# Reading a Binder Interface on NirD: The Trp51 Face

## The target surface under the binder

The target is NirD, the small subunit of nitrite reductase, an enzyme that converts nitrite to ammonia. The binder covers a face centred on one large aromatic residue, target Trp51. Two acidic residues, Glu49 and Glu53, lie close by in sequence. To one side is the strand residue pair Gly12 and Thr13; to the other is a loop running through Pro60, Trp61 and His62, with Trp64 and Leu75 beyond it. The face therefore offers an aromatic surface to pack on, negative charge to pair with, and exposed backbone to hydrogen bond with.

Target sequence: MTVARVGDVAPGTGKAVVVGDREIALFNVDGTFYALDNTCPHQGGPLAEGWIEGTQVTCPWHAWTFKLTDGKMTLGDYASVEPFDVRVEDDQVQVSRNPRPA

Starting binder sequence: GYTYKIKVKATVKGKVFRQTAYLKDIKSVEDIDYSKITVTVDGETYKLSKDNLVIPPKESPLLGGEPIAIAIFKIKDENGNEIKVKAKIERLPQ

In silico complex, binder last:
């Protein structure tokens, strides 16, 4: 499902988009796109608004940090965020409707 | 007090602008004087302010590390357009 053009998400930034009934955080890291569920599992903070560094995002509410590649926490194992497959075709960023299997 | 390393980012029209500040002798994240932190966007320099906070910082200890917090500000450029500025605030060990 096309959710953005490449230029809609600047490198080093995130954007919340809707895919079906889900709110997805879409991240551009040096031209590579990643997608996670937008809702931080701690208390619901918006991951798209988080601090991106390398392939990690830190939630702005309580600073829980997740890997963009698989949605797992970088420290601890209290929770994870569902990752989604992303592809870029013809300047379109496309996100899968279903999360990537574990 | 502690030294805080504060990284700021602003994204405007697809461009990312960055600044790093070190503030010393600070007792806690609530005591940070944001007017000492600037970001330069397209050649114009802006001071941050507590009045511009949209998401205030709240320190949470890192699992196995020093506390960090994220803050988000909204400032206005000279034309009245909003600029969102994100800050990562790290307390450095003594």
């Amino acid at each position: 499902m096309t959710v953005a053009r490449v230029g809609d998400v600047a490198p080093g930034t995130g954007k919340a988009v809707v895919v079906g009934d889900r709110e997805i955080a879409l991240f551009n890291v040096d031209g590579t796109f990643y997608a996670l569920d937008n809702t931080c599992p701690h208390q619901g903070g918006p991951l798209a608004e988080g601090w991106i560094e390398g392939t990690q995002v830190t939630c702005p509410w309580h600073a829980w940090t997740f890997k963009l590649t698989d949605g797992k926490m970088t420290l601890g194992d209290y929770a994870s965020v569902e990752p989604f497959d992303v592809r870029v075709e013809d300047d379109q960023v496309q996100v899968s409707r279903n999360p990537r299997p574990a | 007090g502690y030294t805080y390393k504060i990284k700021v980012k602003a994204t405007v029209k697809g461009k990312v602008f960055r600044q790093t500040a070190y503030l010393k002798d600070i007792k806690s994240v609530e005591d940070i004087d944001y007017s000492k932190i600037t970001v330069t966007v397209d050649g114009e320099t802006y001071k941050l302010s507590k009045d511009n906070l949209v998401i205030p910082p709240k320190e949470s200890p890192l699992l196995g590390g020093e506390p960090i917090a994220i803050a988000i500000f909204k400032i206005k450029d000279e034309n009245g357009n909003e600029i969102k500025v994100k800050a990562k605030i790290e307390r450095l060990p003594q």

The binder is a small protein of 94 residues. Its strands 1 and 6 place lysines 7, 9, 86 and 88 on target Trp51. Lys7 and Lys88 also form salt bridges with target Glu53, and Lys84 forms one with target Glu49. Strand 5 adds Ile68, Ile70 and Ile72, while a loop from Ile55 to Leu63 reaches the target's Pro60, His62 and Leu75.

Everything here about structure and binding is computed, not measured. Each variant is compared with the reference, meaning the best design so far.

## Strands 1 and 6 across Trp51

Problem: In the starting design, binder Lys9 on strand 1 packs on target Trp51, and its side chain hydrogen bonds to the backbone of target Ile52. Is there any predicted binding benefit from K9Q?

Solution: Yes, a large predicted benefit. Gln9 still packs on Trp51, but its side chain now hydrogen bonds to the backbone of target Gly12. A likely reason is that a neutral amide can make this bond without burying a charge. Gln9 joins the reference.

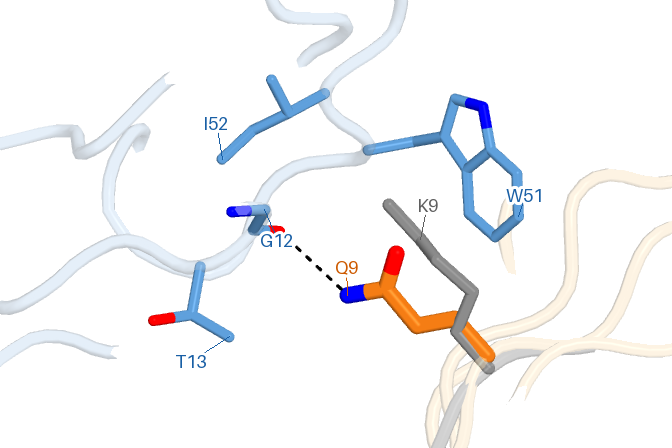
Close-up of K9Q, old side chain gray and new one orange, with target Gly12, Thr13, Trp51 and Ile52 in blue. Only one of the repeated predictions is pictured each time, with dashes for its possible hydrogen bonds; the description keeps to bonds found in a majority of the models.

Problem: Binder Lys86 sits on strand 6, where it packs on target Glu49 and Trp51 and hydrogen bonds through its side chain to the backbone of target Gly50. Is the predicted effect of K86F on affinity positive, negative or null?

Solution: Strongly negative, by prediction. The model finds no reliable placement for this variant, so no new contacts can be read. Phenylalanine could in principle stack on a tryptophan, but it has neither the positive charge nor the hydrogen-bonding group of lysine, which probably matters beside Glu49. The reference keeps Lys86.

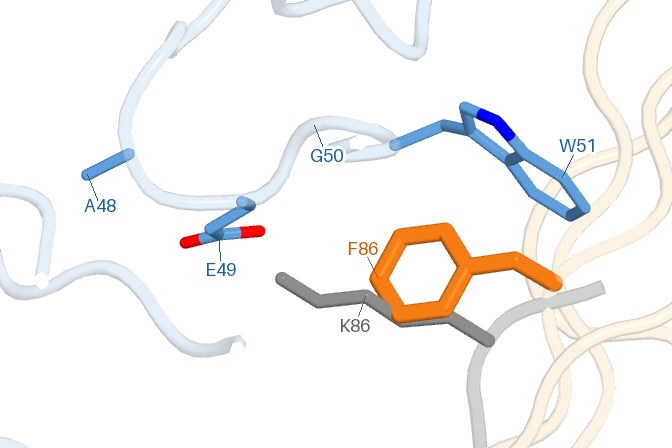
Close-up of K86F, with target Ala48, Glu49, Gly50 and Trp51 drawn.

Problem: Binder Lys88, also on strand 6, packs on target Trp51 and forms a salt bridge with target Glu53. Does the model favour or disfavour complex formation with K88L?

Solution: Disfavoured, by a plain margin. Leu88 still packs on Trp51, but the salt bridge is gone. The likely cost is that an uncharged side chain leaves Glu53 without this partner. The reference is unchanged.

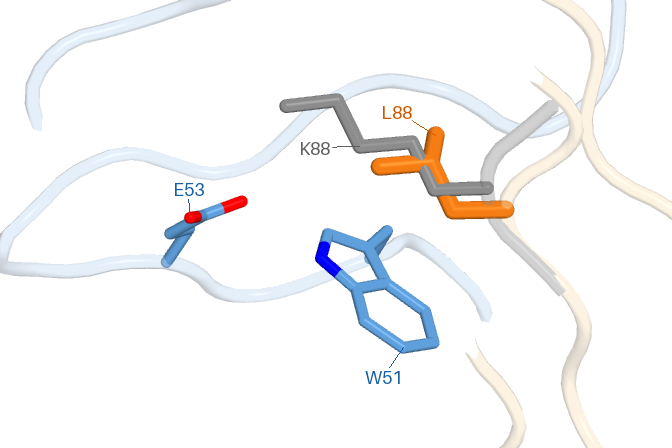
Close-up of K88L, with target Trp51 and Glu53 drawn.

Problem: Take the same lysine, with the same packing on target Trp51 and the same salt bridge to target Glu53. Does K88T bring any predicted binding benefit?

Solution: None; it is a serious predicted liability. The modelled complex is too uncertain for its contacts to be trusted. Threonine is both shorter than lysine and uncharged, so it probably cannot replace either of lysine's roles. Lys88 stays in the reference.

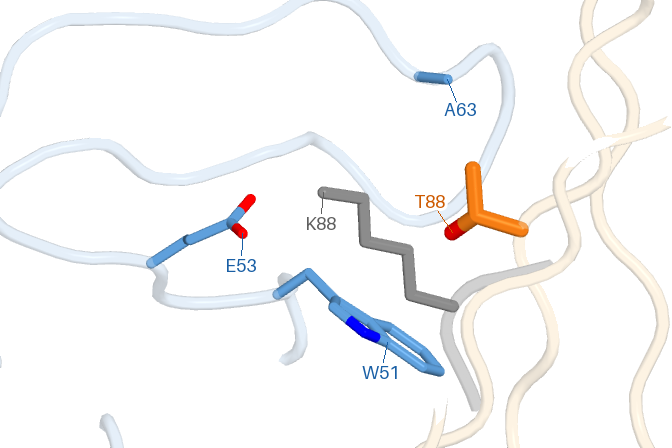
Close-up of K88T, with target Trp51, Glu53 and Ala63 drawn.

Problem: Two mutations now come together, K86R and K88R. Lys86 packs on target Glu49 and Trp51 and bonds to the backbone of Gly50; Lys88 packs on Trp51 and pairs with Glu53. Is the predicted effect on affinity positive, negative or null?

Solution: Negative, and large. No dependable arrangement of the complex emerges. Both arginines keep the positive charge, so loss of charge cannot be the explanation. Arginine's bulkier head group may fit less well, but this variant cannot say which position is responsible. Neither mutation is carried forward.

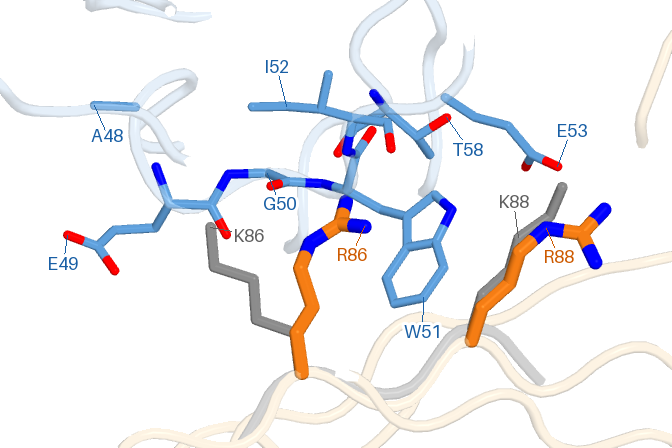
Close-up of K86R and K88R, the variant laid onto the earlier design's pose, with target Ala48, Glu49, Gly50, Trp51, Ile52, Glu53 and Thr58 drawn.

Problem: On strand 1, K7R and Q9I are made together. Lys7 packs on target Trp51 and forms a salt bridge with target Glu53; Gln9 packs on Trp51 and hydrogen bonds to the backbone of Gly12. Is complex formation predicted to be favoured or disfavoured?

Solution: Strongly disfavoured. Arg7 keeps both of lysine's contacts. Ile9 keeps the packing but, having no polar group, loses the bond to Gly12. Elsewhere, binder Ser60 loses its bond to the backbone of target His62, and Lys86 no longer packs on Trp51. The missing polar group at position 9 is a plausible contributor, though the two mutations are not separated. The reference stands.

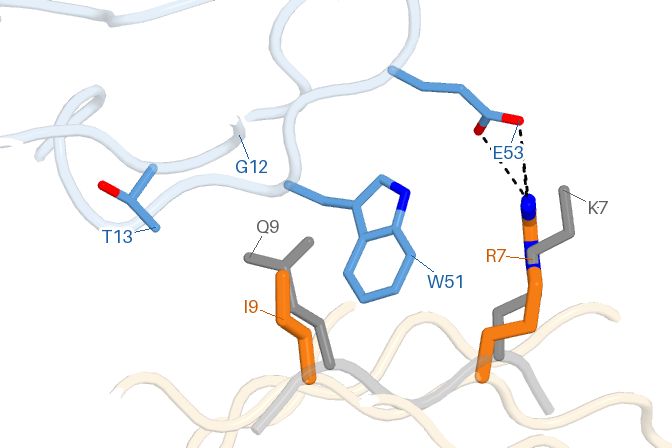
Close-up of K7R and Q9I, with target Gly12, Thr13, Trp51 and Glu53 drawn.

Problem: K88R is now made alone, replacing the lysine that packs on target Trp51 and pairs with target Glu53. Is there any predicted binding benefit?

Solution: No, it is a predicted liability, plain rather than large. Arg88 packs on Trp51 and pairs with Glu53 just as lysine did. The one recorded loss is in the loop, where binder Ser60 gives up its bond to the backbone of target His62. The contacts at position 88 do not explain the result. Lys88 remains.

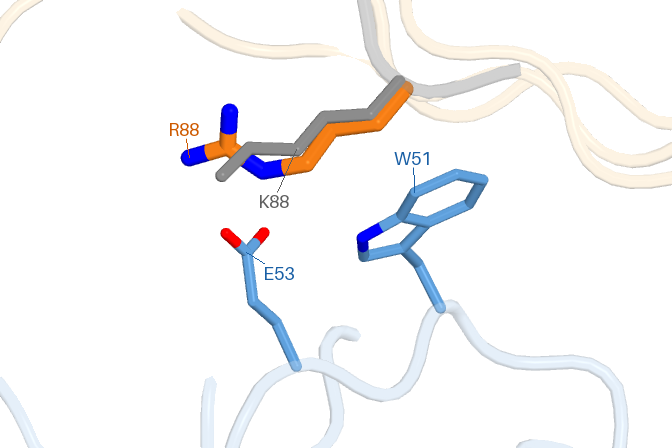
Close-up of K88R, with target Trp51 and Glu53 drawn.

Problem: Binder Gln9 packs on target Trp51 and hydrogen bonds through its side chain to the backbone of target Gly12. What is the predicted effect of Q9H on affinity: positive, negative or null?

Solution: Negative, to a plain degree. His9 still packs on Trp51 but makes no bond to Gly12. Histidine is polar and aromatic, yet its ring has a different shape from glutamine's flexible chain, and it probably cannot serve Gly12 as well. The reference keeps Gln9.

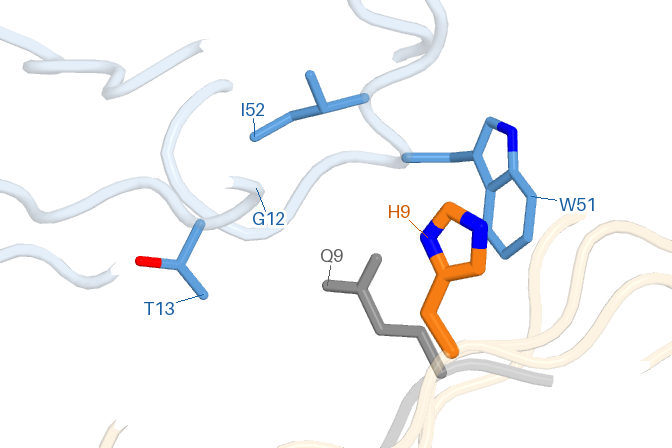
Close-up of Q9H, with target Gly12, Thr13, Trp51 and Ile52 drawn.

## Strand 6 at Lys84, and the Leu62–Leu63 loop

Problem: Binder Lys84 on strand 6 has one role at the interface, a salt bridge with target Glu49. Does K84Y make the complex more or less favoured in the model?

Solution: Much less favoured. Tyr84 has no lasting contact with the target. Tyrosine is normally uncharged, so it cannot replace the salt bridge, and the loss of that pairing is the likeliest reason. Lys84 stays.

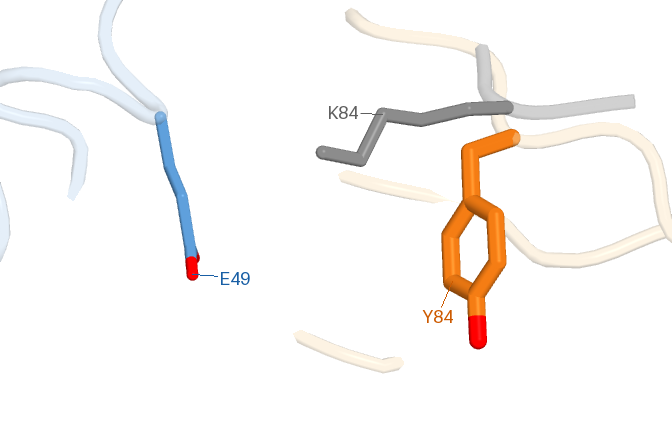
Close-up of K84Y, with target Glu49 drawn.

Problem: In the binder's loop, Leu62 packs on target Leu75. Does L62F offer any predicted binding benefit?

Solution: No benefit and no harm; the prediction is about level with the reference. Phe62 does not hold on to Leu75, but the neighbouring binder residue Leu63 now packs on target Trp64. One greasy contact may simply be standing in for another. The mutation is not carried forward.

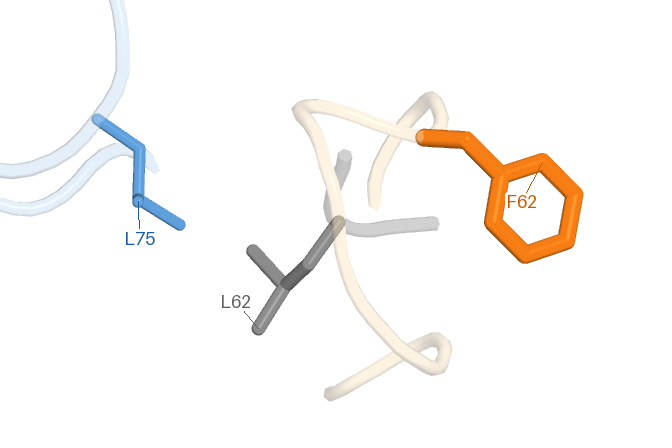
Close-up of L62F, with target Leu75 drawn.

Problem: L63P and K88L are combined. Binder Leu63 packs on target Leu75, while Lys88 packs on target Trp51 and pairs with target Glu53. Is the predicted effect on affinity positive, negative or null?

Solution: Strongly negative. Pro63 makes only faint contact with Leu75 and Tyr78, and Leu88 keeps Trp51 but not the salt bridge. Binder Leu62 gains packing on target Trp64 and Tyr78, while Ser60 loses its bond to the backbone of His62. K88L alone is already predicted to be harmful, so the lost charge probably contributes; the pair fares worse still, but the proline's own share is untested. The reference does not change.

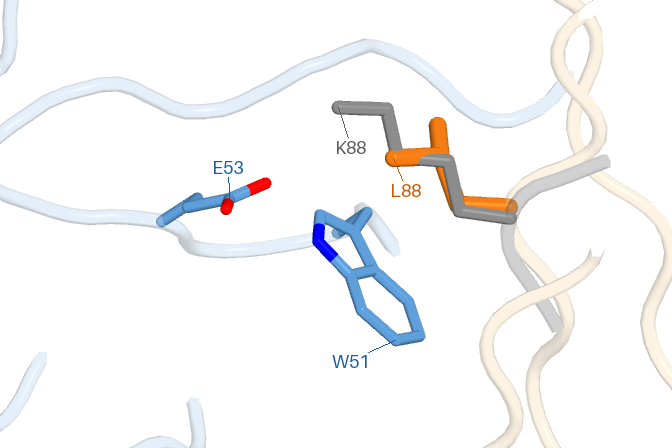
Close-up of K88L, with target Trp51 and Glu53 drawn.

## Strand 1 from Thr11 to Lys7

Problem: Binder Thr11 makes only light contact with target Thr13. Does T11Y favour or disfavour the predicted complex?

Solution: It disfavours it strongly. Tyr11 packs more firmly on Thr13, yet binder Gln9 loses its bond to the backbone of target Gly12. A likely reading is that the large ring disturbs its surroundings and costs more than its own contact returns. Thr11 is kept.

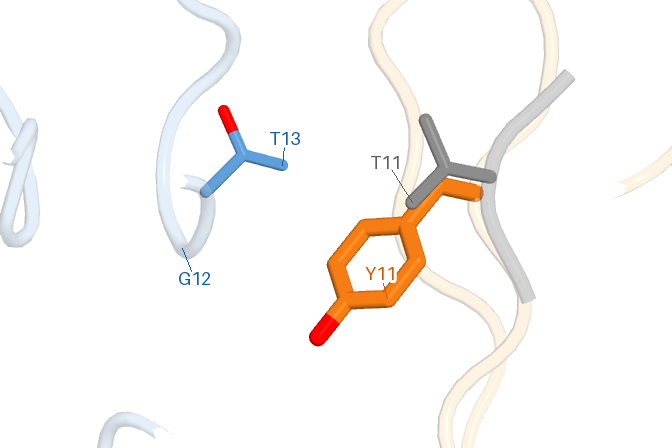
Close-up of T11Y, with target Gly12 and Thr13 drawn.

Problem: Binder Lys7 packs on target Trp51 and forms a salt bridge with target Glu53. Is any binding benefit predicted from K7A?

Solution: None; the variant is predicted to be plainly worse. Ala7 still touches Trp51 but cannot pair with Glu53. A small, nonpolar side chain is probably a poor substitute here because it offers neither charge nor polarity. Lys7 stays in the reference.

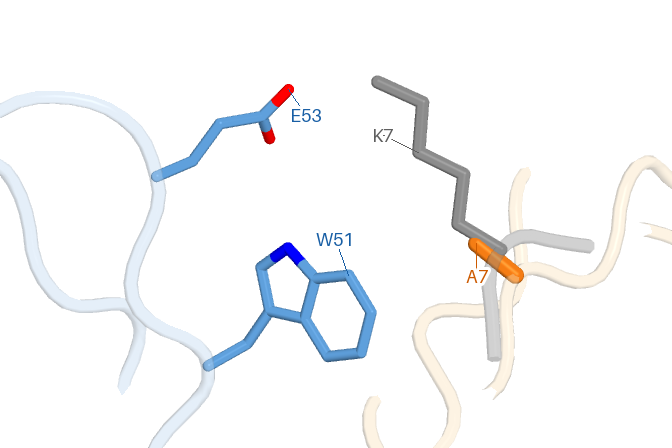
Close-up of K7A, with target Trp51 and Glu53 drawn.

Problem: At the same lysine, with the same two contacts, consider K7N. Is its predicted effect on affinity positive, negative or null?

Solution: Null, or close to it. Asn7 packs on Trp51 and, like alanine, loses the salt bridge. That loss alone therefore does not settle the outcome at position 7. Asparagine's polarity may make up for the missing charge, though no new contact shows how. The reference keeps lysine.

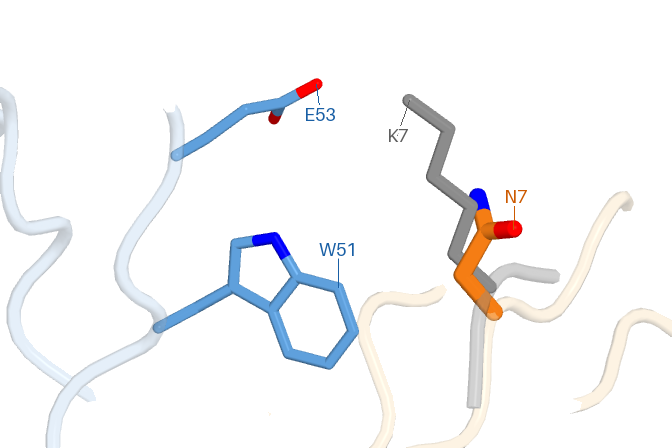
Close-up of K7N, with target Trp51 and Glu53 drawn.

## The binder loop and its neighbouring strands

Problem: S60A and K86R are made together. Binder Ser60 packs on target His62 and hydrogen bonds to its backbone; Lys86 packs on target Glu49 and Trp51 and bonds to the backbone of Gly50. Is the complex predicted to be favoured or disfavoured?

Solution: Strongly disfavoured, with no trustworthy placement from which to read contacts. Alanine lacks the hydroxyl that serine uses for its bond, which may be part of the cost. Arginine keeps the charge at 86, so charge loss is not the issue there. The two effects cannot be divided. Neither mutation enters the reference.

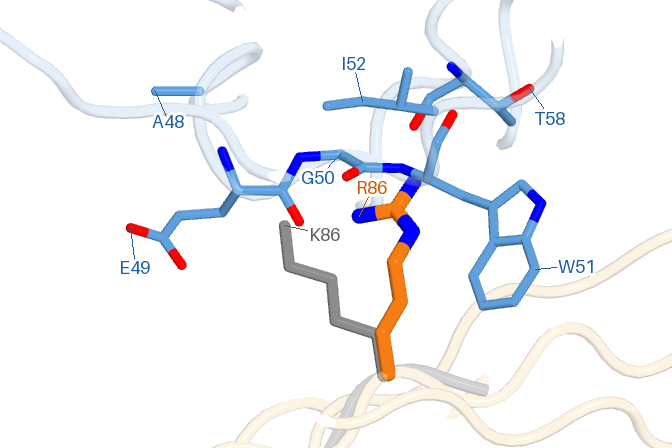
Close-up of K86R, the variant laid onto the earlier design's pose, with target Ala48, Glu49, Gly50, Trp51, Ile52 and Thr58 drawn.

Problem: I55N and L62D put two polar residues into the binder's loop. Ile55 packs on target Pro60, and Leu62 packs on target Leu75. Does the pair bring any predicted binding benefit?

Solution: Neither benefit nor harm of any note. The side chain of Asn55 hydrogen bonds to the backbone of Pro60, whereas Asp62 finds no stable partner. Binder Pro61 now packs on target Trp64, but Ser60 loses its bond to the backbone of His62. Gains and losses may roughly cancel. The reference is retained.

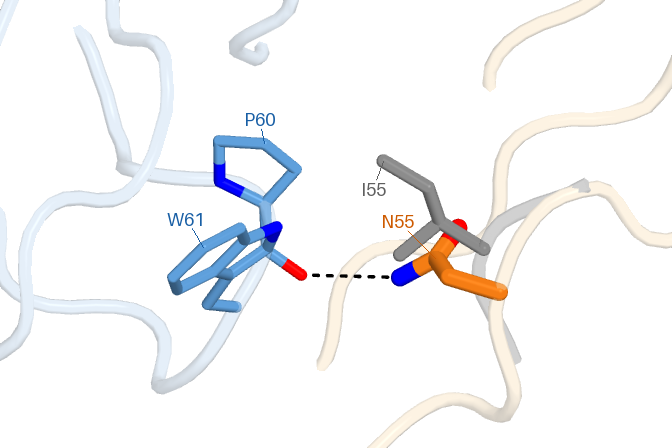
Close-up of I55N, with target Pro60 and Trp61 drawn.

Problem: Back on strand 6, binder Lys88 still packs on target Trp51 and pairs with target Glu53. Is K88Y predicted to have a positive, negative or null effect on affinity?

Solution: Negative, by a wide margin. The model cannot settle on a pose, so the new contacts are unknown. Tyrosine brings an aromatic ring to an aromatic neighbour but no positive charge for Glu53, which is the probable weakness. Lys88 is retained.

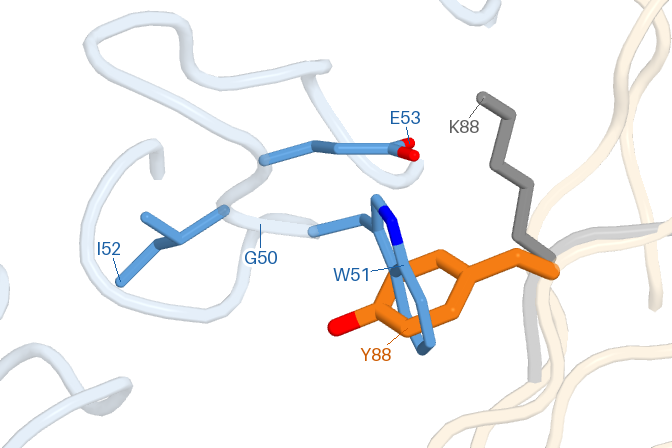
Close-up of K88Y, the variant laid onto the earlier design's pose, with target Gly50, Trp51, Ile52 and Glu53 drawn.

Problem: L63E and A87L are introduced together. Binder Leu63 packs on target Leu75, and Ala87 on strand 6 has only a marginal contact with target Trp51. Is complex formation predicted to be favoured or disfavoured?

Solution: Favoured, by a plain margin. Glu63 makes less of Leu75 than leucine did, and Leu87's contact with Trp51 is as marginal as alanine's. The one gain is binder Leu62 packing on target Trp64. These contacts hardly account for the improvement, and neither mutation can be credited separately. Both Glu63 and Leu87 join Gln9 in the reference.

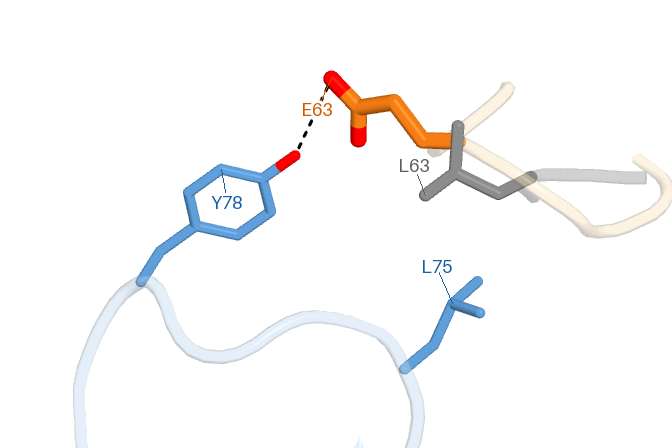
Close-up of L63E, with target Leu75 and Tyr78 drawn.

Problem: On this updated reference, K7V and I55M are paired. Binder Lys7 packs on target Trp51 and forms a salt bridge with target Glu53; Ile55 packs on target Pro60 and Trp61. Is there any predicted binding benefit?

Solution: None; the pair is a large predicted liability. Val7 keeps Trp51 but loses the salt bridge, while Met55 keeps both of its contacts. Three others disappear: binder Lys58 with target His62, Leu62 with Trp64, and Ile68 with Ala63. A nonpolar residue at position 7 is a likely contributor, but the mutations are not isolated. The reference remains as it was.

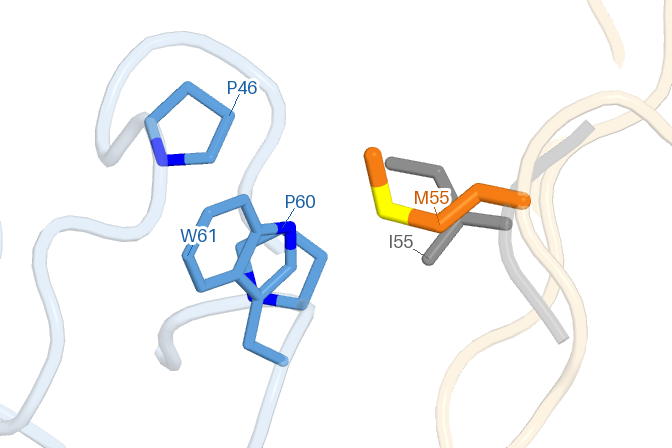
Close-up of I55M, with target Pro46, Pro60 and Trp61 drawn.

## The whole complex

The best design overall carries K9Q, L63E and A87L. It is predicted to be far better than the starting design, and its modelled interface is confident.

Final binder sequence: GYTYKIKVQATVKGKVFRQTAYLKDIKSVEDIDYSKITVTVDGETYKLSKDNLVIPPKESPLEGGEPIAIAIFKIKDENGNEIKVKLKIERLPQ

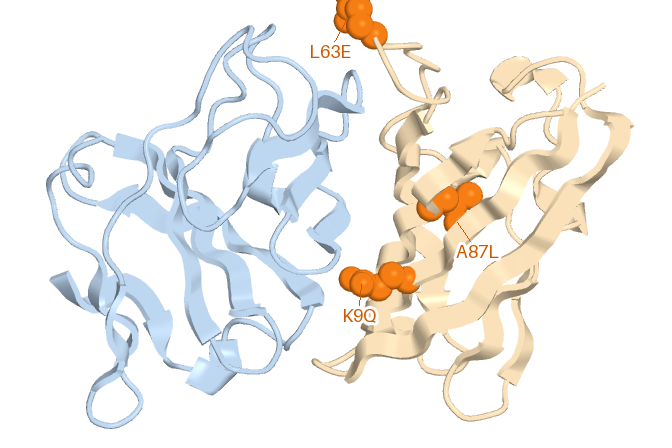
The whole final complex, target pale blue and binder pale orange, with the side chains that differ from the start as orange spheres.

## What this target wants from a binder

The predictions favour long, positively charged side chains on strand 6, facing target Glu49, Trp51 and Glu53. Position 88 gives the clearest case: leucine, threonine, tyrosine and arginine are each predicted to be worse than lysine there. Charge seems to matter, but arginine shows that it is not enough. Lysine is also favoured at 86, where phenylalanine does badly alone and arginine does badly only in combinations. At 84, the sole replacement tried, tyrosine, loses the pairing with Glu49 and scores poorly in the model.

On strand 1, position 9 favours a neutral polar side chain that packs on Trp51 and reaches the backbone of Gly12. Glutamine does both; lysine and histidine do not, nor does isoleucine, though it was tried only beside another mutation. Position 7 is more forgiving: asparagine roughly matches lysine, while alanine is worse. At 11, threonine is favoured over bulky tyrosine.

The loop tolerates some change at 55 and 62, but proline at 63 and alanine at 60 appear only in poor combinations, so their own effects remain open. Glutamate at 63 with leucine at 87 is favoured as a pair. The strand 5 isoleucines at 68, 70 and 72 supply greasy packing in the final model, but no replacement was tried.

What the predictions advise against is giving up lysine's charge on strand 6, adding bulk at 11, or assuming that contact with Trp51 is enough by itself. Several of the poorer variants keep that contact and lose a polar or charged partner beside it.